The target is a putative phosphogluconate dehydrogenase from Escherichia coli.

Target sequence: MKTAFAESLSTDALVIDMSTIHPLQTDKLIADMQAKGFSMMDVPVGRTSANAITGTLLLLAGGTAEQVERATLILMAMGSELINAGGPGMGIRVKLINNYMSIALNALSAEAAVLCEALNLPFDVAVKVMSGTAAGKGHFTTSWPNKVLSGDLSPAFMIDLAHKDLGIAP

Starting minibinder sequence: MSKENRKLRIIIVGGRPYDESLKALKAATGFDDEPSDSPEEKAARAAAEAIKKKIDAKGFKNYSVVVLGN

This is the structural model for those sequences.
């Protein structure tokens, strides 16, 4: 059966994909749906299912400006923060980066705990110290806002600076 | 398989029937909306129901919340 009938009936619908899947799969899905006349955007969520119950989800909206504007009121009924991640597929991309950071930080934290044990350093002391510094708080809310994110320096410059600090000589 | 990669939640916003867009989505993904007994499916459907309650409380009418899986 030809899809011309479905295309005419579905052009008003907006499909919001809240899944966390591979970004290229999201891109292909959005393109496939658009080719069939269906408006689609990606809005993965942050936080947990408990936050869904309380209406406090973090919404990471990827879509056109029109799509995001159209979806804002219904999305904010289910969450407490909406971040416009930019165009289609950008919601899943920022979600992926956040997940990468979260997993990497947890693994690094586990390594720090092992080092504390090897040094006979109580981990609660180490956590108390790190919780008060960029090591525990993260650079994005401490050192980066006044240097990297304010336009003084790029994130690439901060990577170069960290690489230089790890290299002691020449 | 990862739990994060098996579930798809879709909120359809619009004043027109959403059935054709859901049908197209199932065809494009190979996912279906048949429930399963897995703890992950039960959690996803509970989250979808909580979302629906919040949206209903604001008075939205022409939408659906669907859980798809493979």
């Amino acid at each position: 059966m030809k899809t011309a009938f479905a295309e005419s009936l579905s052009t008003d619908a907006l499909v919001i994909d809240m899944s966390t899947i591979h970004p290229l799969q999201t891109d292909k899905l959005i393109a496939d749906m658009q080719a069939k006349g269906f408006s689609m955007m990606d809005v993965p969520v942050g936080r947990t299912s408990a936050n869904a119950i309380t209406g406090t989800l973090l919404l990471l909206a990827g879509g056109t400006a029109e799509q995001v504007e159209r979806a804002t009121l219904i999305l904010m009924a289910m969450g407490s923060e909406l971040i416009n991640a930019g165009g289609p597929g950008m919601g899943i991309r920022v979600k992926l980066i956040n997940n990468y950071m979260s997993i990497a930080l947890n693994a690094l934290s586990a390594e720090a705990a092992v080092l504390c044990e090897a040094l006979n350093l109580p981990f609660d002391v180490a956590v108390k110290v790190m919780s008060g510094t960029a090591a525990g708080k993260g650079h994005f809310t401490t050192s980066w806002p006044n240097k990297v994110l304010s336009g003084d320096l790029s994130p690439a410059f901060m990577i170069d600076l960290a690489h230089k600090d790890l290299g002691i000589a020449p | 398989m990862s739990k994060e990669n098996r579930k798809l939640r879709i909120i359809i916003v619009g004043g027109r029937p959403y059935d054709e867009s859901l049908k197209a989505l199932k065809a494009a993904t190979g996912f279906d909306d048949e429930p399963s007994d897995s703890p992950e499916e039960k959690a996803a459907r509970a989250a979808a129901e909580a979302i629906k309650k919040k949206i209903d409380a604001k008075g939205f009418k022409n939408y659906s919340v669907v859980v798809l899986g493979n």

All structures and binding outcomes described here come from computation, and none has been measured.

## Variant 1: I11F

Binder Ile11, in strand 1, pairs its backbone with target Ile16 and rests against Ile16, Met18 and Met78. Compared with the parent, here the starting design, I11F is computed to be flat for binding. The phenylalanine instead meets target Asp17, Leu29 and Met40, apparently trading one set of contacts for another of similar worth.

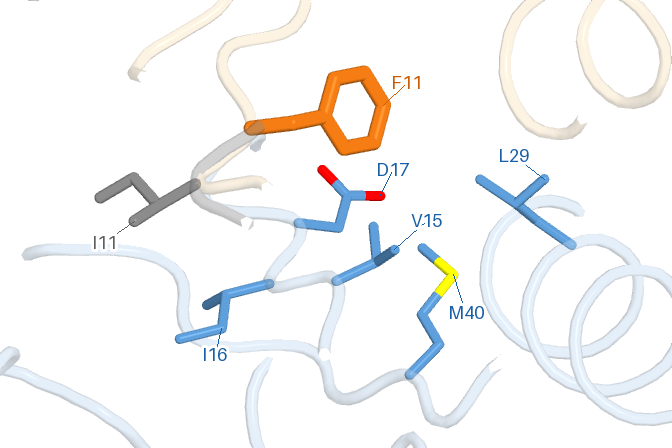
I11F, with the old side chain in gray, the new one in orange, and target Val15, Ile16, Asp17, Leu29 and Met40 in blue. Each close-up shows one of several predicted models, with close polar atoms joined by dashes; a bond that most other predictions lack is treated as absent in the text.

## Variant 2: L8Y

Binder Leu8, in strand 1, contacts target Ser19 through packing and a backbone hydrogen bond. Should L8Y be made, recognition of the target is predicted to continue unaltered. The tyrosine only grazes Ser19, a loss perhaps offset by a new salt bridge between binder Arg9 and target Asp17.

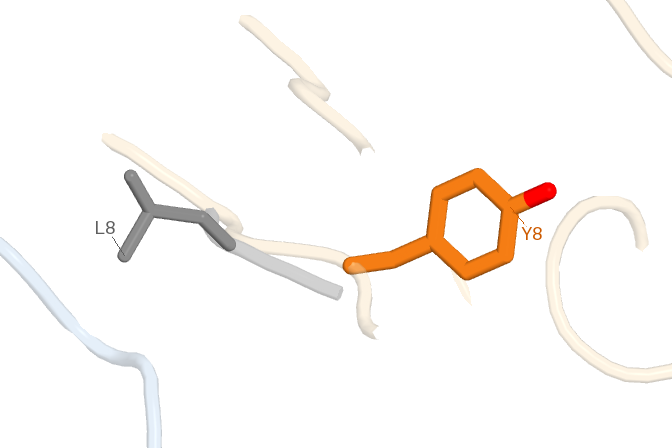
L8Y, with no target residue near enough to draw.

## Variant 3: V13L/R16M/E20Q

Binder Val13, in strand 1, makes backbone hydrogen bonds to target Leu14 and Arg70 and touches Ile74. The binder's loop residue Arg16 brushes target Asp12, and its Glu20, in helix 1, lies against target Phe38. With V13L/R16M/E20Q installed, the design is expected to prove an equivalent binder. Leucine contacts target Val15, methionine remains peripheral, glutamine largely leaves target Phe38, and binder Arg9 forms a salt bridge with target Asp17. Gains and losses may cancel.

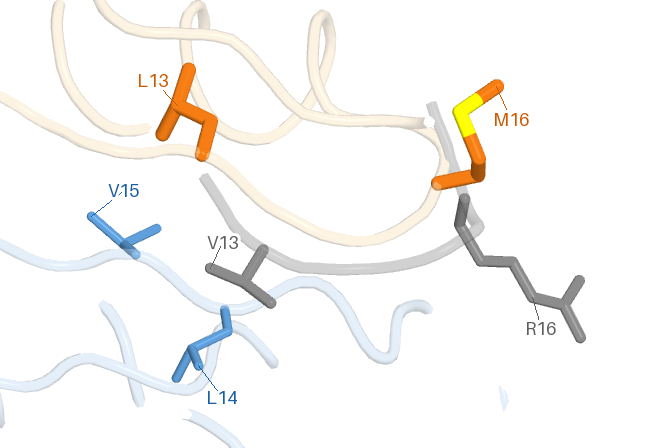
V13L and R16M, with target Leu14 and Val15.

## Variant 4: L25S

Binder Leu25, in helix 1, sits against target Leu29 and Met33. Relative to the parent, L25S is computed to be negative for binding. The variant cannot be placed reliably on the target, probably because a small polar serine covers these hydrophobic residues poorly.

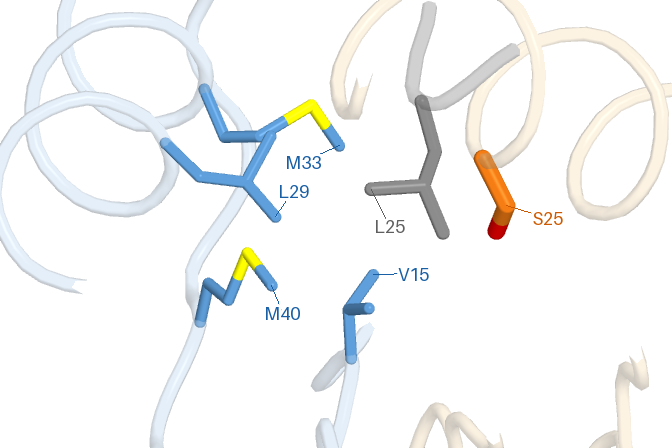
L25S overlaid on the parent's pose, with target Val15, Leu29, Met33 and Met40.

## Variant 5: K58W

Binder Lys58, in helix 2, leans on target Ala77. Should K58W be made, recognition is predicted to deteriorate. No dependable binding mode emerges. The rigid, bulky indole may not fit where a flexible lysine does.

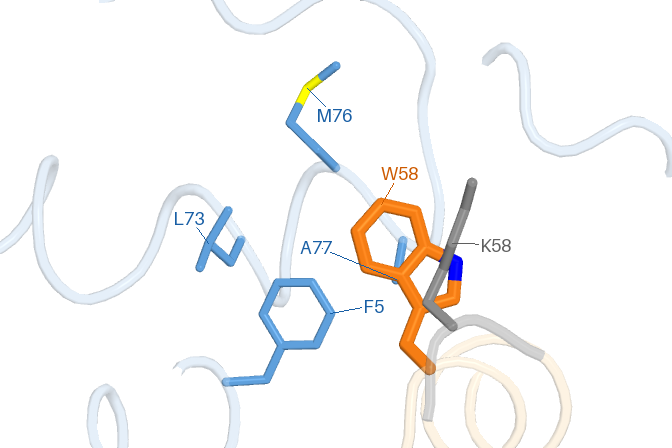
K58W, with target Phe5, Leu73, Met76 and Ala77.

## Variant 6: E20Y

Binder Glu20 contacts target Phe38 from helix 1. With E20Y installed, the design is expected to prove an inferior binder. Its placement is uncertain, so contacts cannot explain the loss. Glutamine is tolerated here within variant 3, which suggests that the ring's bulk matters more than the lost charge.

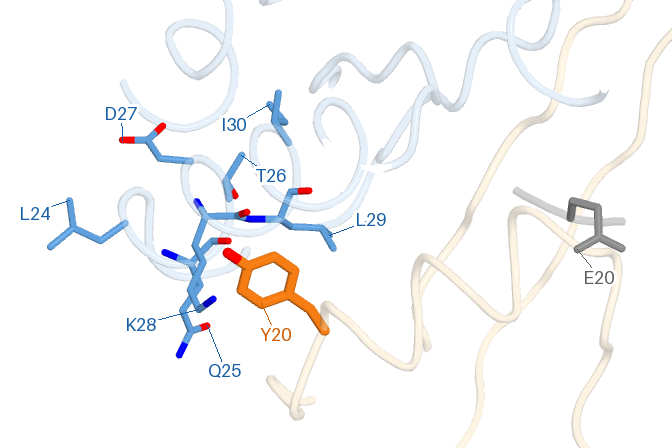
E20Y overlaid on the parent's pose, with target residues Leu24 through Ile30.

## Variant 7: K54M

Binder Lys54, in helix 2, lies along target Thr54 and Gly55. Against the parent, K54M is modelled as negative for binding. The complex has no well-defined arrangement. Methionine keeps much of lysine's length but lacks a polar tip, which the nearby target backbone may favor.

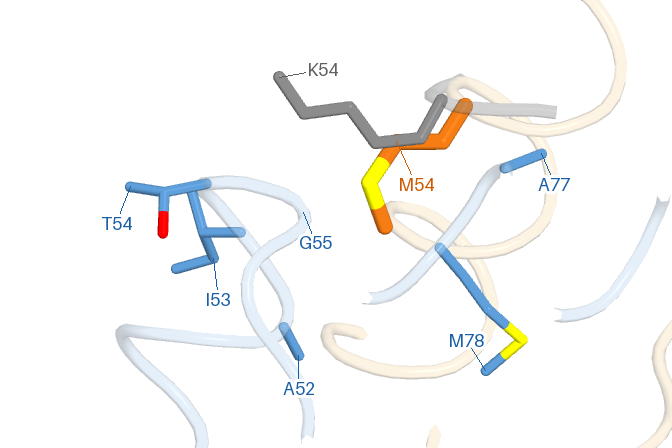
K54M, with target Ala52, Ile53, Thr54, Gly55, Ala77 and Met78.

## Variant 8: L8N/R9S/R16E

Binder Leu8 and Arg9 make backbone hydrogen bonds to target Ser19, and the arginine also pairs with the backbone of target Met18. Binder Arg16 lightly contacts target Asp12. Should L8N/R9S/R16E be made, recognition is expected to deteriorate. The variant's position on the target is unresolved. Repulsion between the new glutamate and Asp12 is plausible, but no single mutation can be blamed.

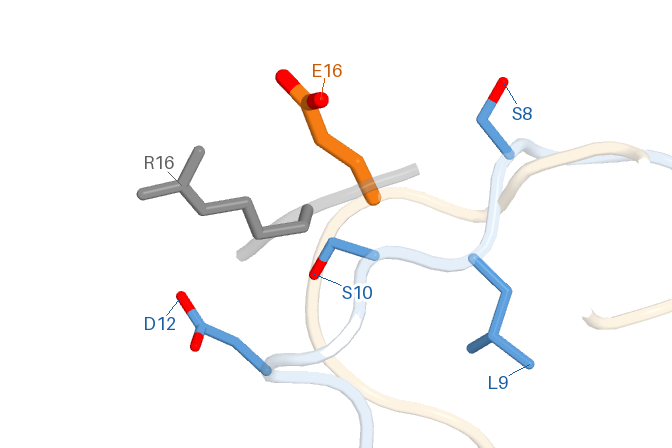
R16E, with target Ser8, Leu9, Ser10 and Asp12.

## Variant 9: R9K

Binder Arg9 holds target Met18 and Ser19 through backbone hydrogen bonds. With R9K installed, the design is predicted to bind as well as the parent. Packing against Ser19 replaces those bonds, and keeping a long, positive side chain may soften the change.

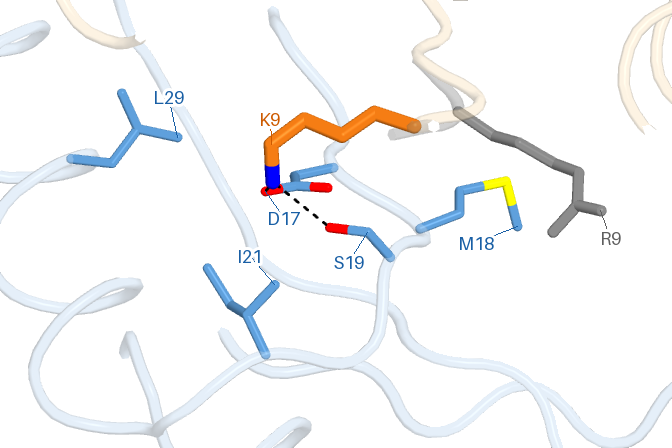
R9K, with target Asp17, Met18, Ser19, Ile21 and Leu29.

## Variant 10: R9G/A47Y/F60Y

Binder Arg9 bonds to target Met18 and Ser19, binder Ala47 in helix 2 skims target Ala52, and the binder's loop residue Phe60 covers target Leu73 and Ile74. Compared with the parent, R9G/A47Y/F60Y is computed to be flat for binding. Glycine keeps only a faint contact with Ser19. Binder Tyr47 reaches target Val45, Ser49, Ala52 and Leu57, while binder Tyr60 adds target Ala77. The extra packing may compensate for the lost strand bonds.

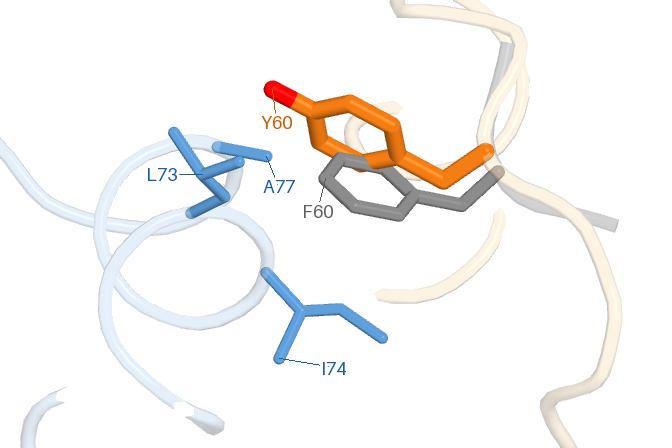
F60Y, with target Leu73, Ile74 and Ala77.

## Variant 11: I55V

Binder Ile55, in helix 2, touches target Ile74. Should I55V be made, predicted recognition stays about the same. Valine retains the contact, so the extra methyl group appears dispensable in this parent.

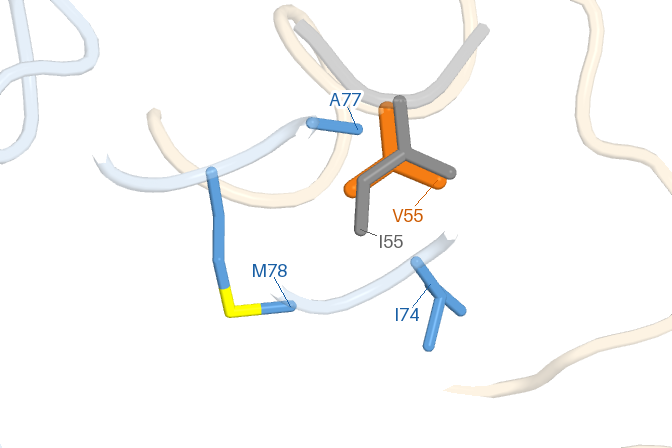
I55V, with target Ile74, Ala77 and Met78.

## Variant 12: A50G

Binder Ala50, in helix 2, rests on target Ile53. With A50G installed, the design is expected to prove an equivalent binder. Glycine makes only marginal contact with target Ala52 and Ile53, but binder Ala47 now meets target Ser49, possibly making up the difference.

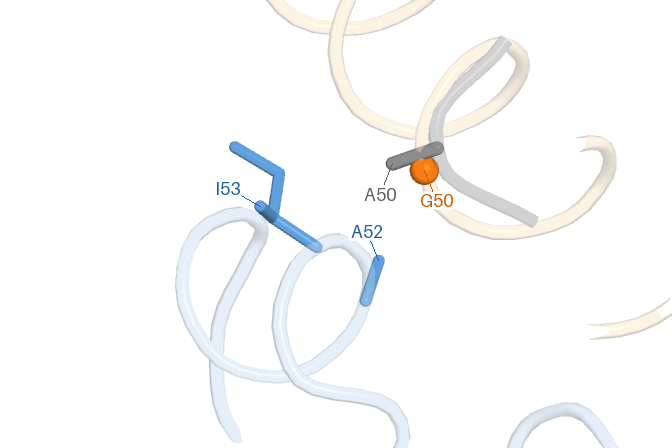
A50G, with target Ala52 and Ile53.

## Variant 13: V13L

In the parent, still the starting design, binder Val13 hydrogen-bonds through its backbone to target Leu14 and Arg70 and touches Ile74. V13L alone is computed to be positive for binding, and this variant becomes the parent.

Leucine exchanges those contacts for target Val15, while target Asp17 gains a salt bridge from binder Arg9 and packing from binder Ile11. The strand appears to settle into a different alignment. The salt bridge is unlikely to be the whole explanation, since it also forms in variants 2 and 3. In variant 3, R16M, E20Q or both presumably mask the benefit of V13L.

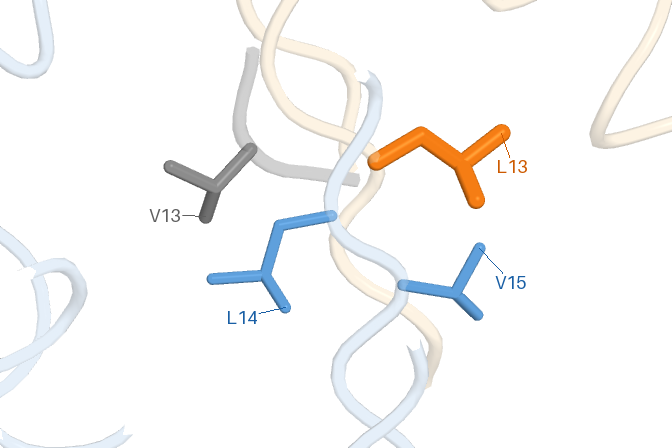
V13L, with target Leu14 and Val15.

## Variant 14: G14Y

Binder Gly14, in strand 1, now pairs its backbone with target Leu14. Should G14Y be made, recognition is predicted to improve greatly, and the mutation is carried forward.

Tyrosine keeps the pairing, nestles against target Leu14, Arg70 and Ile74, and adds a backbone hydrogen bond to Arg70. Binder Arg16 also gains a backbone pairing with target Ala13. The ring probably fills a largely hydrophobic space between the target's strand and helix, and replacing glycine may also steady the binder's strand.

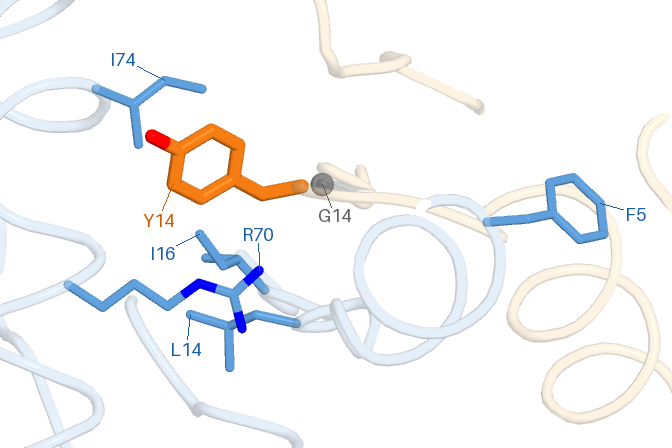
G14Y, with target Phe5, Leu14, Ile16, Arg70 and Ile74.

## Variant 15: R16P/A43E/K54N

Binder Arg16 pairs with the backbone of target Ala13, while binder Ala43, in helix 2, has no persistent target contact. Binder Lys54 hydrogen-bonds to the backbone of target Ile53 and lies along Thr54 and Gly55. With R16P/A43E/K54N installed, the design is expected to prove a superior binder, and it becomes the parent.

Proline keeps the Ala13 bond, glutamate stays off the interface, and asparagine bonds to the backbones of target Ala52 and Ile53. Binder Ile55 and Phe60 gain contacts with target Met78 and Ala77, respectively. A stiffer loop and asparagine's short polar side chain could both help, but their contributions are not separated.

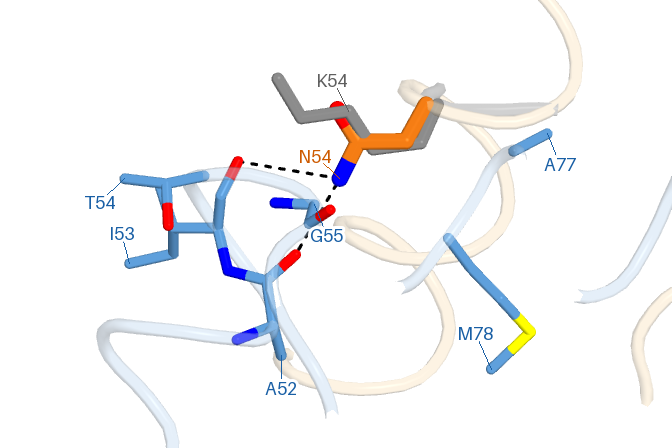
K54N, with target Ala52, Ile53, Thr54, Gly55, Ala77 and Met78.

## Variant 16: E49K

Binder Glu49, in helix 2, makes no lasting contact with the target. Relative to the parent, E49K is computed to be flat for binding. Lysine makes none either, which likely explains why reversing the charge matters little.

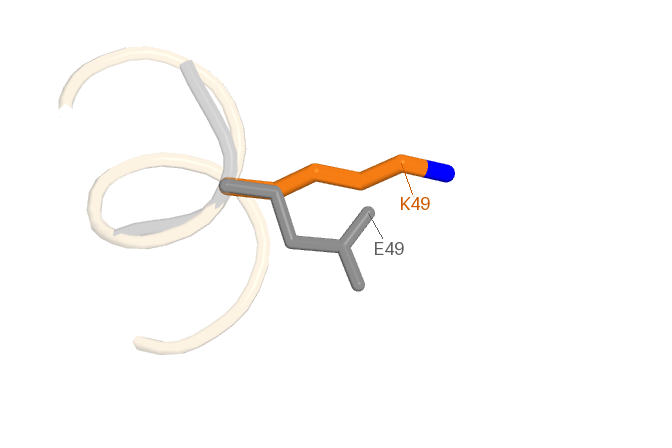
E49K, with no target residue close enough to show.

## Variant 17: T29I

Binder Thr29, in helix 1, touches target Leu29. Should T29I be made, recognition is expected to continue unaltered. Isoleucine keeps that contact, and binder Ala24 gains a backbone hydrogen bond to target Lys36. Either branched side chain seems sufficient here.

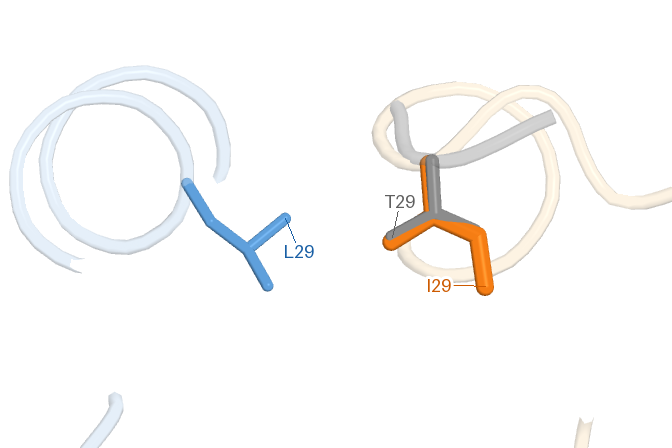
T29I, with target Leu29.

## Variant 18: Y63I

Binder Tyr63, in strand 2, lies against target Ile74. With Y63I installed, the design is predicted to prove an inferior binder. Isoleucine still reaches Ile74, and binder Ile12 picks up target Met78. However, binder Tyr14 and Pro16 lose their hydrogen bonds to target Arg70 and Ala13, and binder Ile55 leaves target Met78. The original ring may therefore support the neighboring interface.

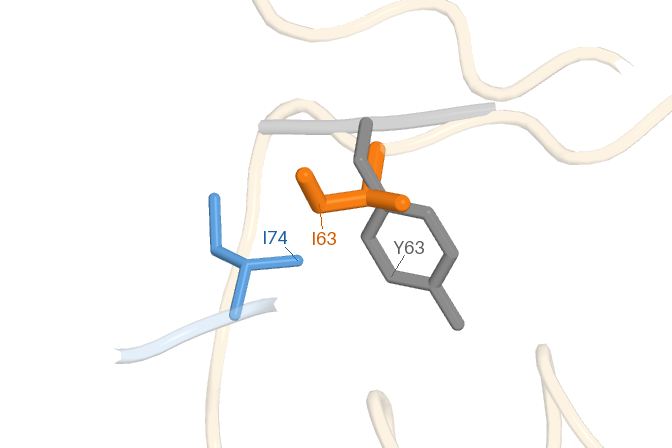
Y63I, with target Ile74.

## Variant 19: Y14T/P16I/N54S

Binder Tyr14 engages target Leu14, Arg70 and Ile74, binder Pro16 pairs with target Ala13, and binder Asn54 bonds to target Ala52 and Ile53. Against the parent, Y14T/P16I/N54S is computed to be strongly negative for binding.

Threonine hydrogen-bonds to target Leu14 but loses the ring's packing and the Arg70 bond. Isoleucine merely brushes target Thr11, serine bonds only to target Ala52, and binder Arg9 loses contact with target Ile21. Given variant 14, removing the tyrosine is probably a major cause, although the other mutations may contribute.

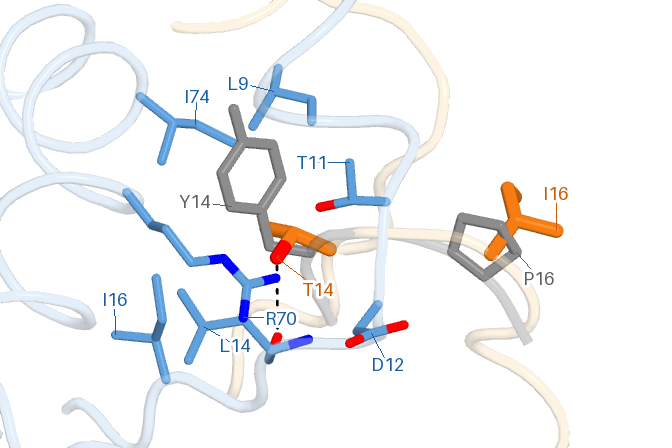
Y14T and P16I, with target Leu9, Thr11, Asp12, Leu14, Ile16, Arg70 and Ile74.

## Final design

The best design is variant 15, which carries V13L/G14Y/R16P/A43E/K54N. It is predicted to bind far better than the starting design, and its interface is modelled with confidence.

Final sequence: MSKENRKLRIIILYGPPYDESLKALKAATGFDDEPSDSPEEKEARAAAEAIKKNIDAKGFKNYSVVVLGN

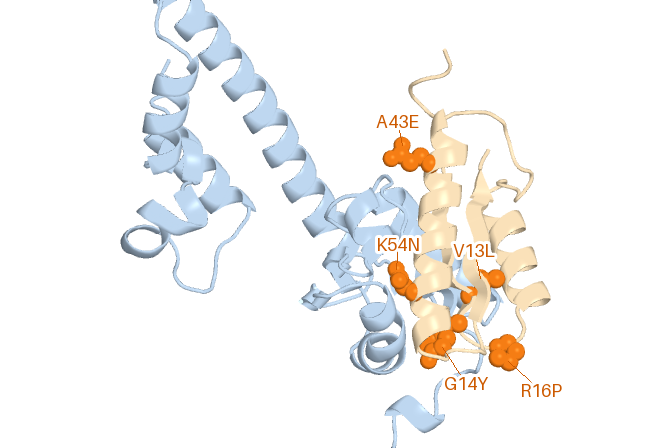
The final complex, with the target in pale blue, the binder in pale orange and the side chains that differ from the start as orange spheres.

## What the predictions favor

The predictions favor a binder strand paired along the target's own. Binder Ile10, Ile12, Tyr14 and Pro16 bond to the backbones of target Met18, Ile16, Leu14 and Ala13, a register shifted by one residue from the start. The clearest side-chain preferences on this strand are leucine at 13, against target Val15, and above all tyrosine at 14, against target Leu14, Arg70 and Ile74.

On either side, they favor hydrophobic cover: binder Leu25 over target Leu29 and Met33, and aromatic rings at binder positions 60 and 63 around target Ile74. Binder position 54 appears to suit a polar side chain, such as asparagine, that bonds to the target backbone at Ala52 and Ile53.

The predictions argue against serine at binder position 25, tyrosine at 20, methionine at 54, tryptophan at 58 and isoleucine at 63, and against the combinations L8N/R9S/R16E and, especially, Y14T/P16I/N54S.